# Nanobody edits against a DUF4288 domain-containing protein

The target is a DUF4288 domain-containing protein from Pseudomonadota: MSGRYLLWAEVQQWKAKRTTMSNSWCYLLTRYGEEKGKPTRDEISAAIKELYEENLPGMTEGDYEEHGAGSLRYGYDDGPMYVLEITRHGTARLEEWADQDYEIELCPVKEAEALSQEKAALLWEHLAAGEIEAVRLYFQMP

The starting nanobody is: DVQLQASGGGSVQAGGSLRLSCVASQNVSSFRVVGWYRQVPGSQRERVALIHRRFIIYAGSVEGRFTISRDNAKNSIYLQMNNLKPEDSAVYYCRAMEGPNYWGQGTQVTVSS

A model of the two together, with the target as the first chain:
């Protein structure tokens, strides 16, 4: 059974609904601990590249494992927030919280494995744009 | 069941420092969230600092002055409080979440002018 990708029109309607909510925010934390607010597409691509293309001189496997993940957090000032972690091994974890204090989890953590570099970047781009339904859809696919 | 033992409170003059400790009865690496909260009588408990995975969040009033940390080898969670102000006076509670939330019993911090 194949998954369904979103049509451009569906994405635009979803975005319009979300513009009636409170202010949104987004933070990317790179594998090396650099935090970027409202990251651009290029910053997202660079952060994913760092995870998949481990080419720094002098770095050991242990060094990469110690810095083995990046994460992107998207939320609303007085609403839900979403955390999407992606590891150097291409695994992803999606957490959905009703609040900013990690008090009420909206659903069980969703996990996926074997993400290509292209797919991982796409998921972070979707989340950074507030497109949580597009991100959820990926975790529903076999 | 998880037990959390908070300590390190006390009285200090404004501008001073204190370090709060919270020892867990199990490995702190298993907790998805750890944090410190505070409460003044008559008010709701408020977040001071917390760690979720690699994200650390501080209340705006304490940012730059307080530092939360975790020591997995000692099963401990810490709050280093520098440049203390009278408005920091409260009972401080540690929090740990694996699925259910667990709370320490609290430790009193009193900052005099």
């Amino acid at each position: 059974m194949s998954g369904r990708y979103l049509l451009w029109a569906e994405v635009q309607q979803w975005k319009a609904k979300r513009t009636t909510m409170s202010n949104s925010w987004c933070y990317l934390l790179t594998r090396y601990g650099e935090e970027k607010g409202k990251p651009t597409r290029d910053e997202i691509s660079a952060a994913i590249k760092e995870l998949y293309e481990e080419n720094l001189p002098g770095m050991t496997e242990g060094d990469y494992e110690e810095h083995g993940a990046g994460s992107l957090r998207y939320g609303y000032d007085d609403g839900p927030m979403y955390v999407l972690e992606i590891t150097r091994h291409g695994t992803a974890r999606l957490e959905e919280w009703a609040d900013q204090d990690y008090e009420i989890e909206l659903c069980p953590v969703k996990e996926a494995e074997a993400l290509s570099q292209e797919k991982a970047a796409l998921l972070w781009e979707h989340l950074a744009a507030g497109e949580i339904e597009a991100v959820r859809l990926y975790f529903q696919m076999p | 069941d998880v037990q959390l033992q908070a300590s390190g409170g006390g009285s200090v003059q404004a501008g001073g420092s204190l370090r709060l400790s919270c020892v867990a009865s199990q490995n702190v690496s298993s907790f998805r969230v750890v944090g410190w909260y505070r409460q003044v009588p008559g008010s709701q408990r408020e977040r001071v600092a917390l760690i979720h995975r690699r994200f650390i969040i501080y209340a705006g009033s304490v940012e730059g002055r307080f530092t939360i940390s975790r020591d997995n080898a000692k099963n401990s969670i810490y709050l280093q409080m520098n440049n203390l102000k009278p408005e920091d006076s409260a009972v401080y509670y540690c929090r740990a979440m694996e699925g259910p939330n667990y709370w320490g019993q609290g430790t009193q911090v009193t900052v005099s002018s």

The site spans a group of target strands and the loops beside them. In the starting model, the binder's CDR2 lies against target strand residues including L29, R73, V83, E85 and E95, while CDR1, CDR3 and the framework reach target W97 and the loop containing Q100, D101 and Y102. All structures and outcomes here are computed, and none has been tested by experiment. Numbering is sequential along each chain and follows no antibody scheme. Every edit is in the binder, and each mutant is made from and compared with the running best, initially the starting nanobody.

1. H52W and I57N alter CDR2, where H52 packs against target V83 and Y102 and hydrogen-bonds to E95 and Y102, and I57 rests on target R73. The calculation strongly disfavors the mutant, and the starting design is kept. No reliable pose emerges. Tryptophan may be too bulky for the histidine's place, but the edits cannot be separated.

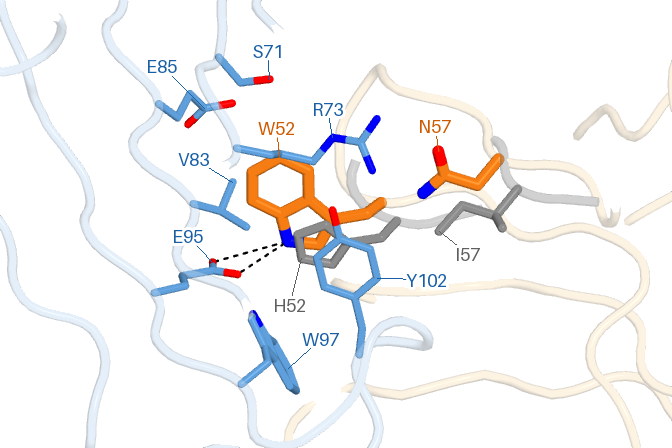
H52W and I57N with target R73, V83, E95 and Y102, showing old side chains in gray, new ones in orange and target residues in blue. These views use one predicted model apiece and draw its polar contacts as dashes; the text follows the consensus of the predictions, so the two can differ.

2. R32S shortens a CDR1 arginine that lies on target W97 and forms salt bridges with E95 and E105. R95F replaces a CDR3 arginine that hydrogen-bonds to the backbone of target D101 and Y102. Predicted binding is sharply reduced, and neither edit is retained. The complex cannot be modelled with confidence. Phenylalanine has no side-chain donor for those backbone bonds, which is one possible cause.

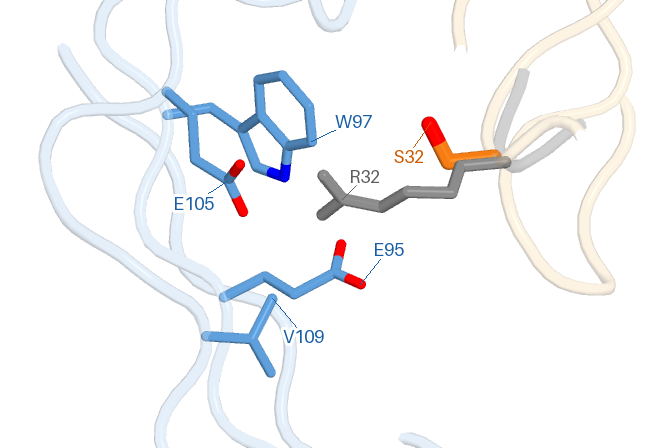
R32S, laid onto the earlier design's pose, with target E95, W97 and E105.

3. R32K keeps a positive charge beside target E95 and E105, while M97F replaces a CDR3 methionine that contacts target W97. This pair is disfavored by the calculation and dropped. The pose shifts: F97 still meets target W97, but K32 retains only the salt bridge to E105, and binder R54 loses its backbone bonds to target T30 and R31. Either edit could be responsible for the movement.

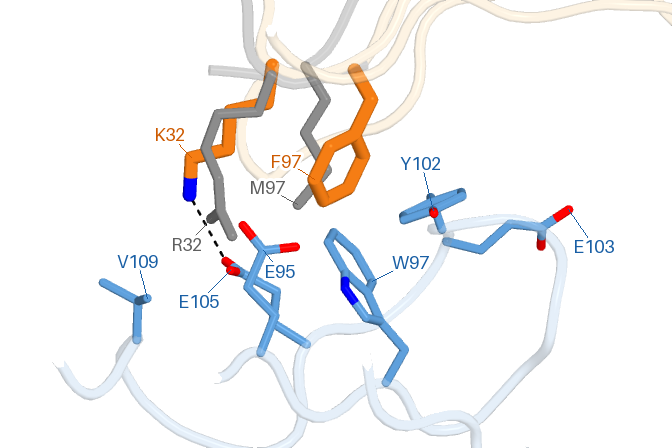
R32K and M97F with target E95, W97 and E105.

4. F55L removes a CDR2 ring that sits against target L29, S71 and R73, and R95Y replaces the arginine bonded to the target's D101–Y102 backbone. Predicted binding is reduced, so the starting design stays. L55 keeps target L29 and R73 but loses S71. Y95 bonds only to the backbone of target Y102, while binder Y37 picks up that of D101. Tyrosine's hydroxyl may be a partial substitute for arginine.

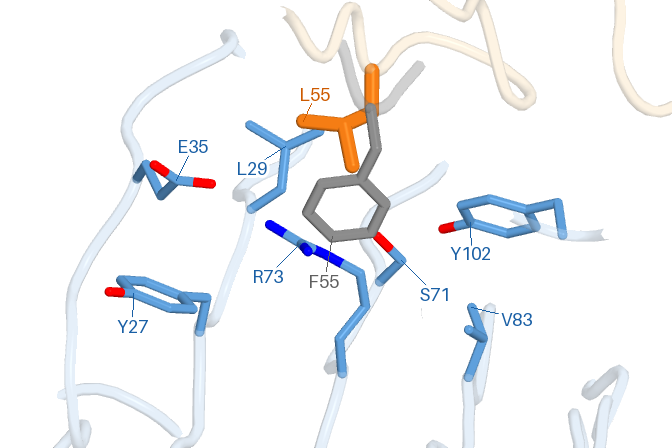
F55L with target L29, S71 and R73.

5. I57W enlarges the residue resting on target R73, and R95N puts a short amide in place of the arginine that reaches the target's D101–Y102 backbone. The mutant is heavily disfavored by the calculation and set aside. Its placement on the target is uncertain. Asparagine can donate hydrogen bonds but may lack the reach, and the tryptophan could also interfere.

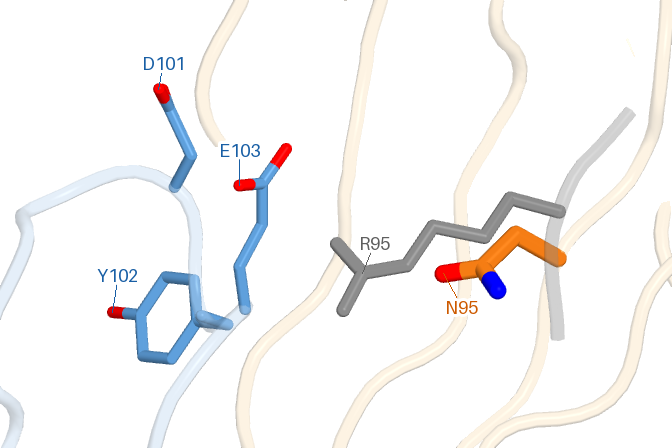
R95N with target D101, Y102 and E103.

6. V33F enlarges a CDR1 valine that touches target Y102, and R95D reverses the charge of the arginine bonded to the same loop. Predicted binding falls steeply, leaving the running best as it is. The model yields no dependable arrangement. Aspartate would face the acidic target residues D101 and E103, and phenylalanine might crowd Y102.

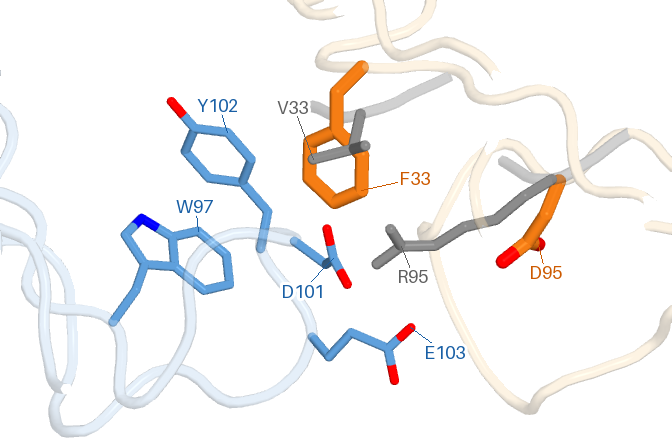
R95D and V33F, laid onto the earlier design's pose, with target D101, Y102 and E103.

7. M97K alone replaces the methionine lying against target W97. Predicted binding is improved, and this mutant becomes the running best. K97 keeps that contact, extends to target Y102 and E103, and hydrogen-bonds to the E103 backbone. Binder R95 gains a salt bridge to target E103, and binder N101 a hydrogen bond to it. Lysine probably suits this spot because its hydrocarbon stem can lie along aromatic rings while its charged tip approaches an acidic loop.

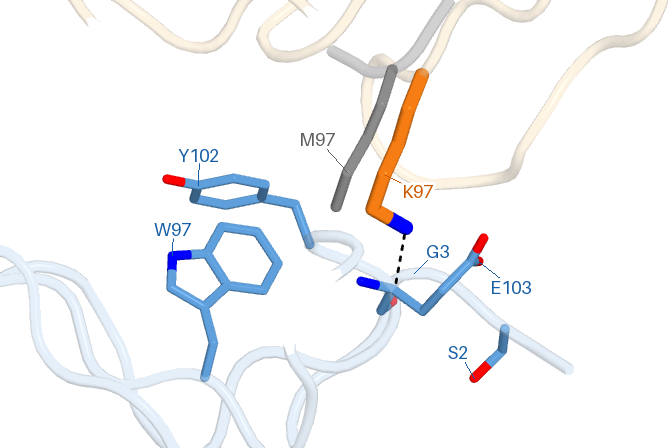
M97K with target W97, Y102 and E103.

8. V33L and H52L change residues that both contact target Y102, with H52 also hydrogen-bonding to target E95. The calculation disfavors the pair by a wide margin, and it is discarded. The leucines still touch Y102, but the E95 bond is gone and the pose moves, taking binder F55 off target R73. Losing a polar anchor or adding bulk beside Y102 could each account for this.

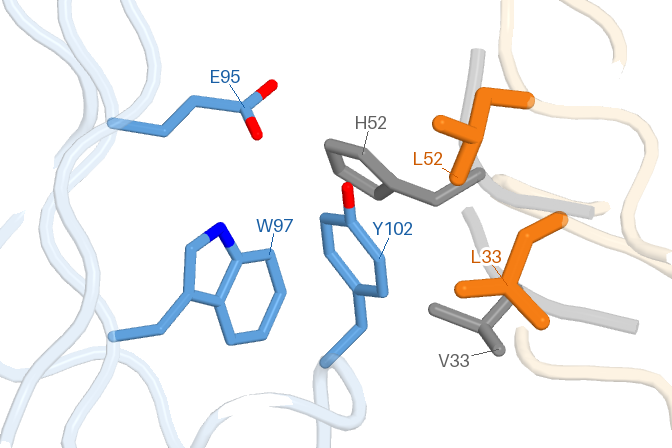
H52L and V33L with target E95, W97 and Y102.

9. V28I changes a CDR1 residue with no lasting target contact, and I57R replaces the isoleucine on target R73. The mutant is favored by the calculation and takes over as the running best. I28 still makes no consistent contact, whereas R57 hydrogen-bonds to target Q100. Binder H52 now hydrogen-bonds to target R73, and binder Y37 to target D101. The contacts point toward the longer, polar residue at 57, although an indirect effect of V28I is not excluded.

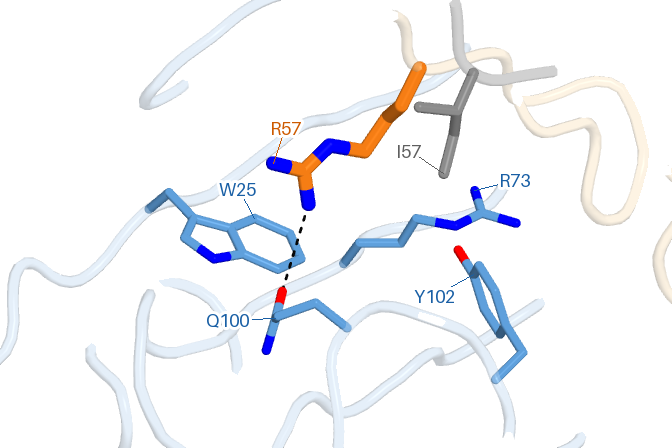
I57R with target R73, Q100 and Y102.

10. R53K changes an arginine that forms salt bridges with target E85 and E95, close to the like-charged R93. R54H replaces one that packs on target L29 and bonds to the backbone of T30 and A69. Predicted binding is essentially unchanged, and the running best stands. K53 preserves the salt bridges, while H54 only grazes target L29. Lysine appears to supply the charge needed at 53.

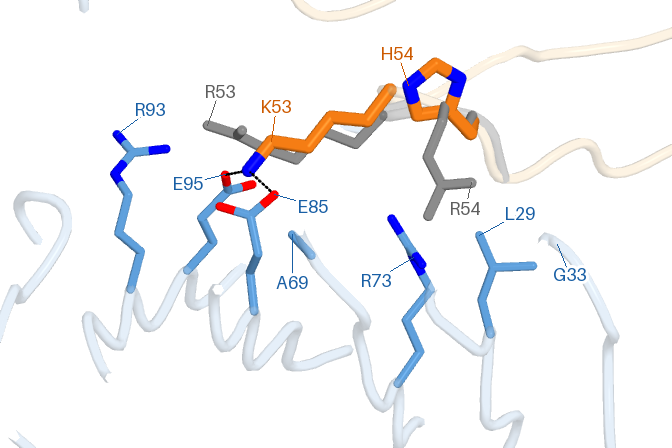
R53K and R54H with target L29, A69, E85, R93 and E95.

11. R53P puts proline in place of the arginine paired with target E85 and E95. It is strongly disfavored by the calculation and not retained. No trustworthy pose is found. Proline removes the positive charge and restricts the backbone, so it may both forfeit the salt bridges and distort CDR2.

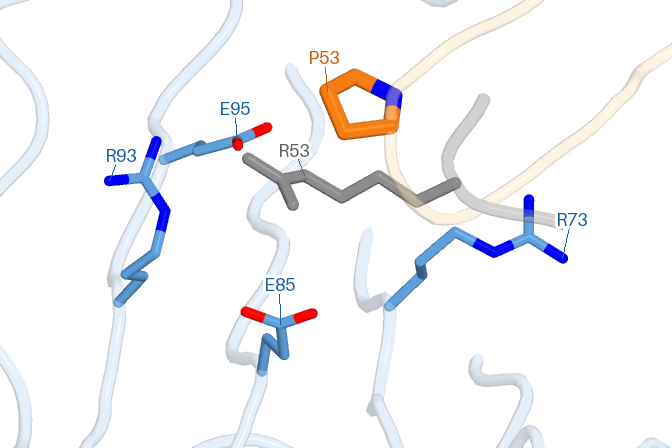
R53P with target E85, R93 and E95.

12. R54H, on its own, replaces the arginine that contacts target L29 and the backbone of T30 and A69. The calculation shows no clear preference, so R54 stays. H54 again just brushes target L29, while binder R57 gains a salt bridge to target E35. The backbone bonds made by R54 seem dispensable, or their loss is offset elsewhere.

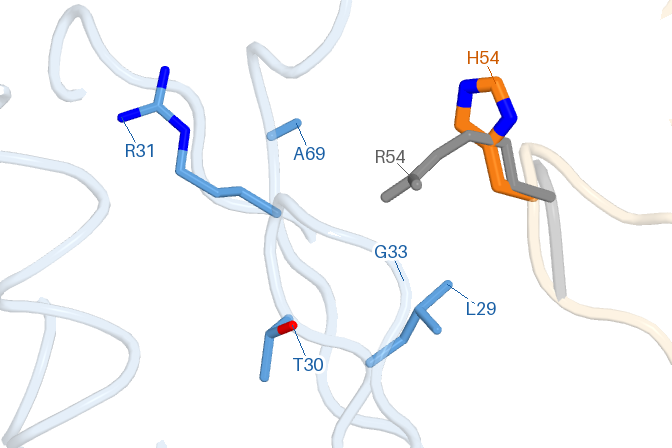
R54H with target L29, T30 and A69.

13. V33W places a large ring where valine meets target Y102. R95G removes the side chain that holds the target's D101–Y102 backbone and pairs with E103. Predicted binding is greatly reduced, and both edits are dropped. The model cannot settle on a pose. Crowding at 33 and lost bonds at 95 are both plausible causes.

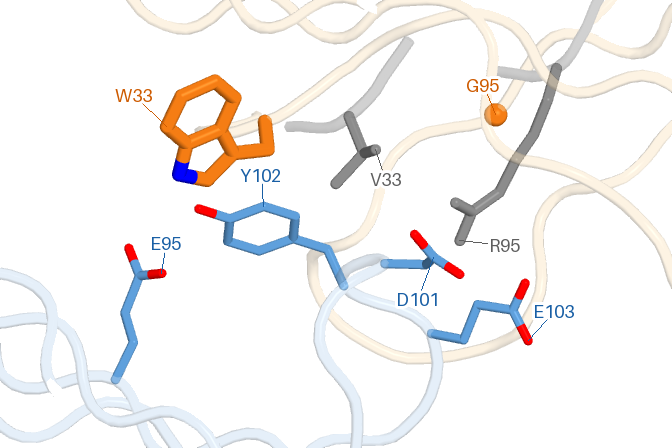
V33W and R95G with target D101, Y102 and E103.

14. R32K alone changes the arginine that lies on target W97 and pairs with E95 and E105. Predicted binding stays about level, and the edit is not carried forward. K32 loses those contacts and sits near the positive target R93, while binder K97 lets go of target E103. The salt bridges from position 32 therefore seem to add little overall.

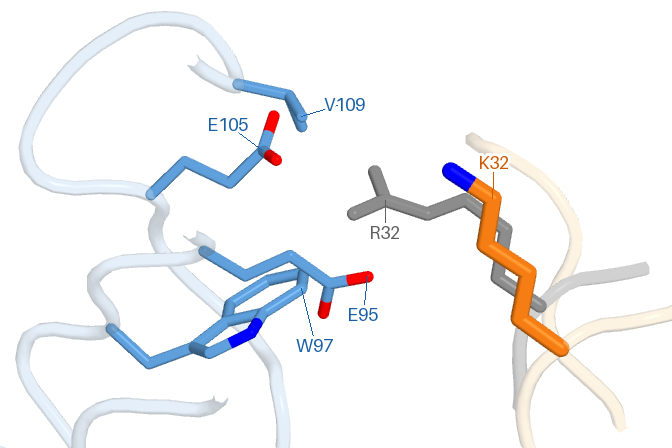
R32K with target E95, W97 and E105.

15. F55L replaces the ring that now lies against target Y27, E35 and R73, and R95A truncates the arginine bound to the target's D101–E103 segment. The calculation weighs heavily against this mutant, and the running best is kept. The pose shifts, L55 touches only target L29, and A95 has no persistent contact. The drop is larger than when F55L accompanied R95Y, which suggests a cost to losing all hydrogen bonding at 95, although the backgrounds differ.

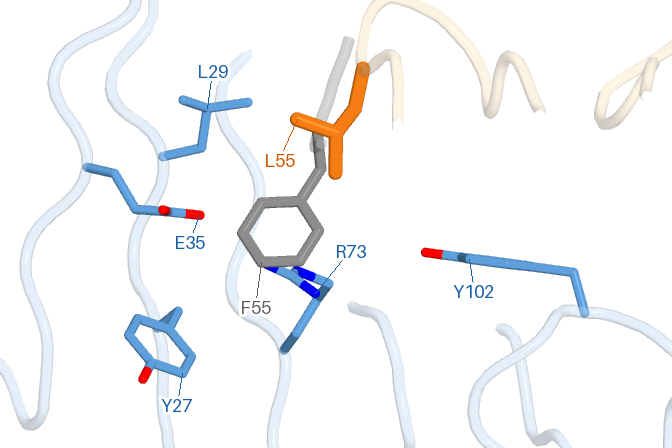
F55L with target Y27, L29, E35 and R73.

16. L50P replaces a CDR2 leucine that packs against target D101 and Y102. A large reduction in predicted binding follows, so L50 is kept. P50 contacts only target Y102, and binder R95 loses its salt bridge to target E103. Proline probably fills the space less well and may disturb the strand that supports CDR2.

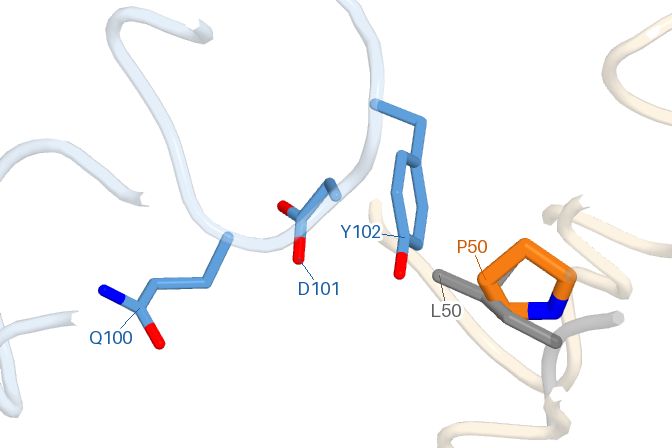
L50P with target Q100, D101 and Y102.

17. R32H replaces the arginine contacting target E95, W97 and E105, and R53K changes the one paired with target E85 and E95. The calculation favors this mutant, which becomes the running best. H32 makes no stable contact, K53 keeps its salt bridges, and binder R57 pairs with target E35. Binder K97 loses its contact with target E103. These changes do not clearly explain the gain, and neither edit is tested alone.

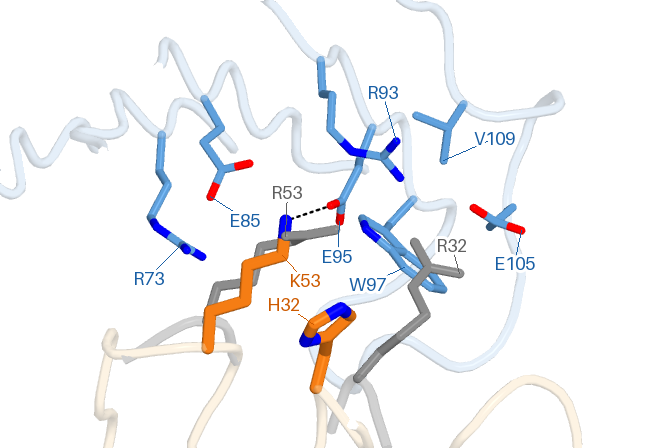
R53K and R32H with target E85, R93, E95, W97 and E105.

18. R95H alone replaces the arginine that bonds to the backbone of target D101 and Y102 and forms a salt bridge with E103. Predicted binding is much reduced, and R95 is retained. H95 makes only marginal contact with target D101 and E103, and binder N101 loses its bond to E103. Histidine is shorter and mostly uncharged, so it probably cannot reproduce arginine's hold on this loop.

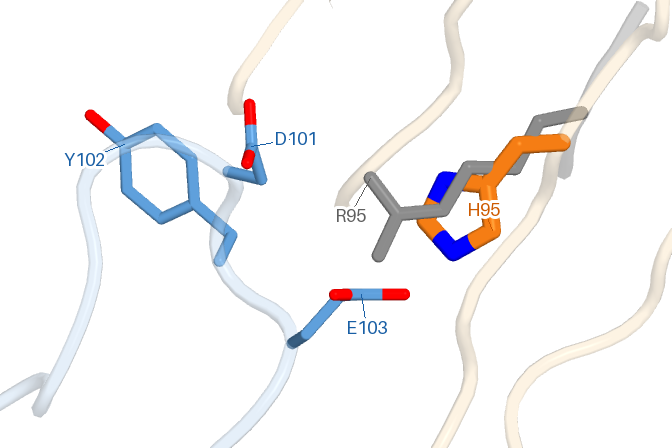
R95H with target D101, Y102 and E103.

The overall best is mutant 17, which carries V28I, R32H, R53K, I57R and M97K. Its interface is modelled with confidence, and its predicted binding is greatly improved over the start.

Its sequence is: DVQLQASGGGSVQAGGSLRLSCVASQNISSFHVVGWYRQVPGSQRERVALIHKRFIRYAGSVEGRFTISRDNAKNSIYLQMNNLKPEDSAVYYCRAKEGPNYWGQGTQVTVSS

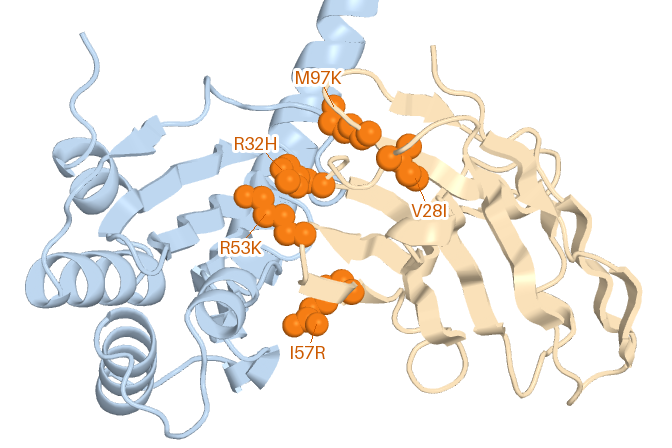
The final complex, with the target in pale blue, the binder in pale orange and side chains that differ from the start as orange spheres.

The predictions favor a binder that holds the target's Q100–E103 loop with long, positive side chains and close packing. Arginine at binder 95 bonds to the loop's backbone and pairs with target E103, and every mutant replacing it is disfavored. Lysine is preferred to methionine at binder 97, against target W97 and Y102. Binder V33, L50 and H52 pack around target Y102, while framework residues Y37 and R47 engage target D101.

On the target's strands, the predictions favor a positive residue, lysine or arginine, at binder 53 facing E85 and E95. The favored designs also keep H52 for hydrogen bonding to the target's E95 and R73, F55 against its Y27 and R73, and R57 within reach of its E35, although none of these binder positions is tested alone. Binder 32 and 54 appear more tolerant and need not be arginine.

The clearest things to avoid are proline at binder 50 or 53 and the loss of arginine at 95. Larger residues at 33, and leucine or tryptophan at 52, also occur only in disfavored mutants, but always alongside another edit.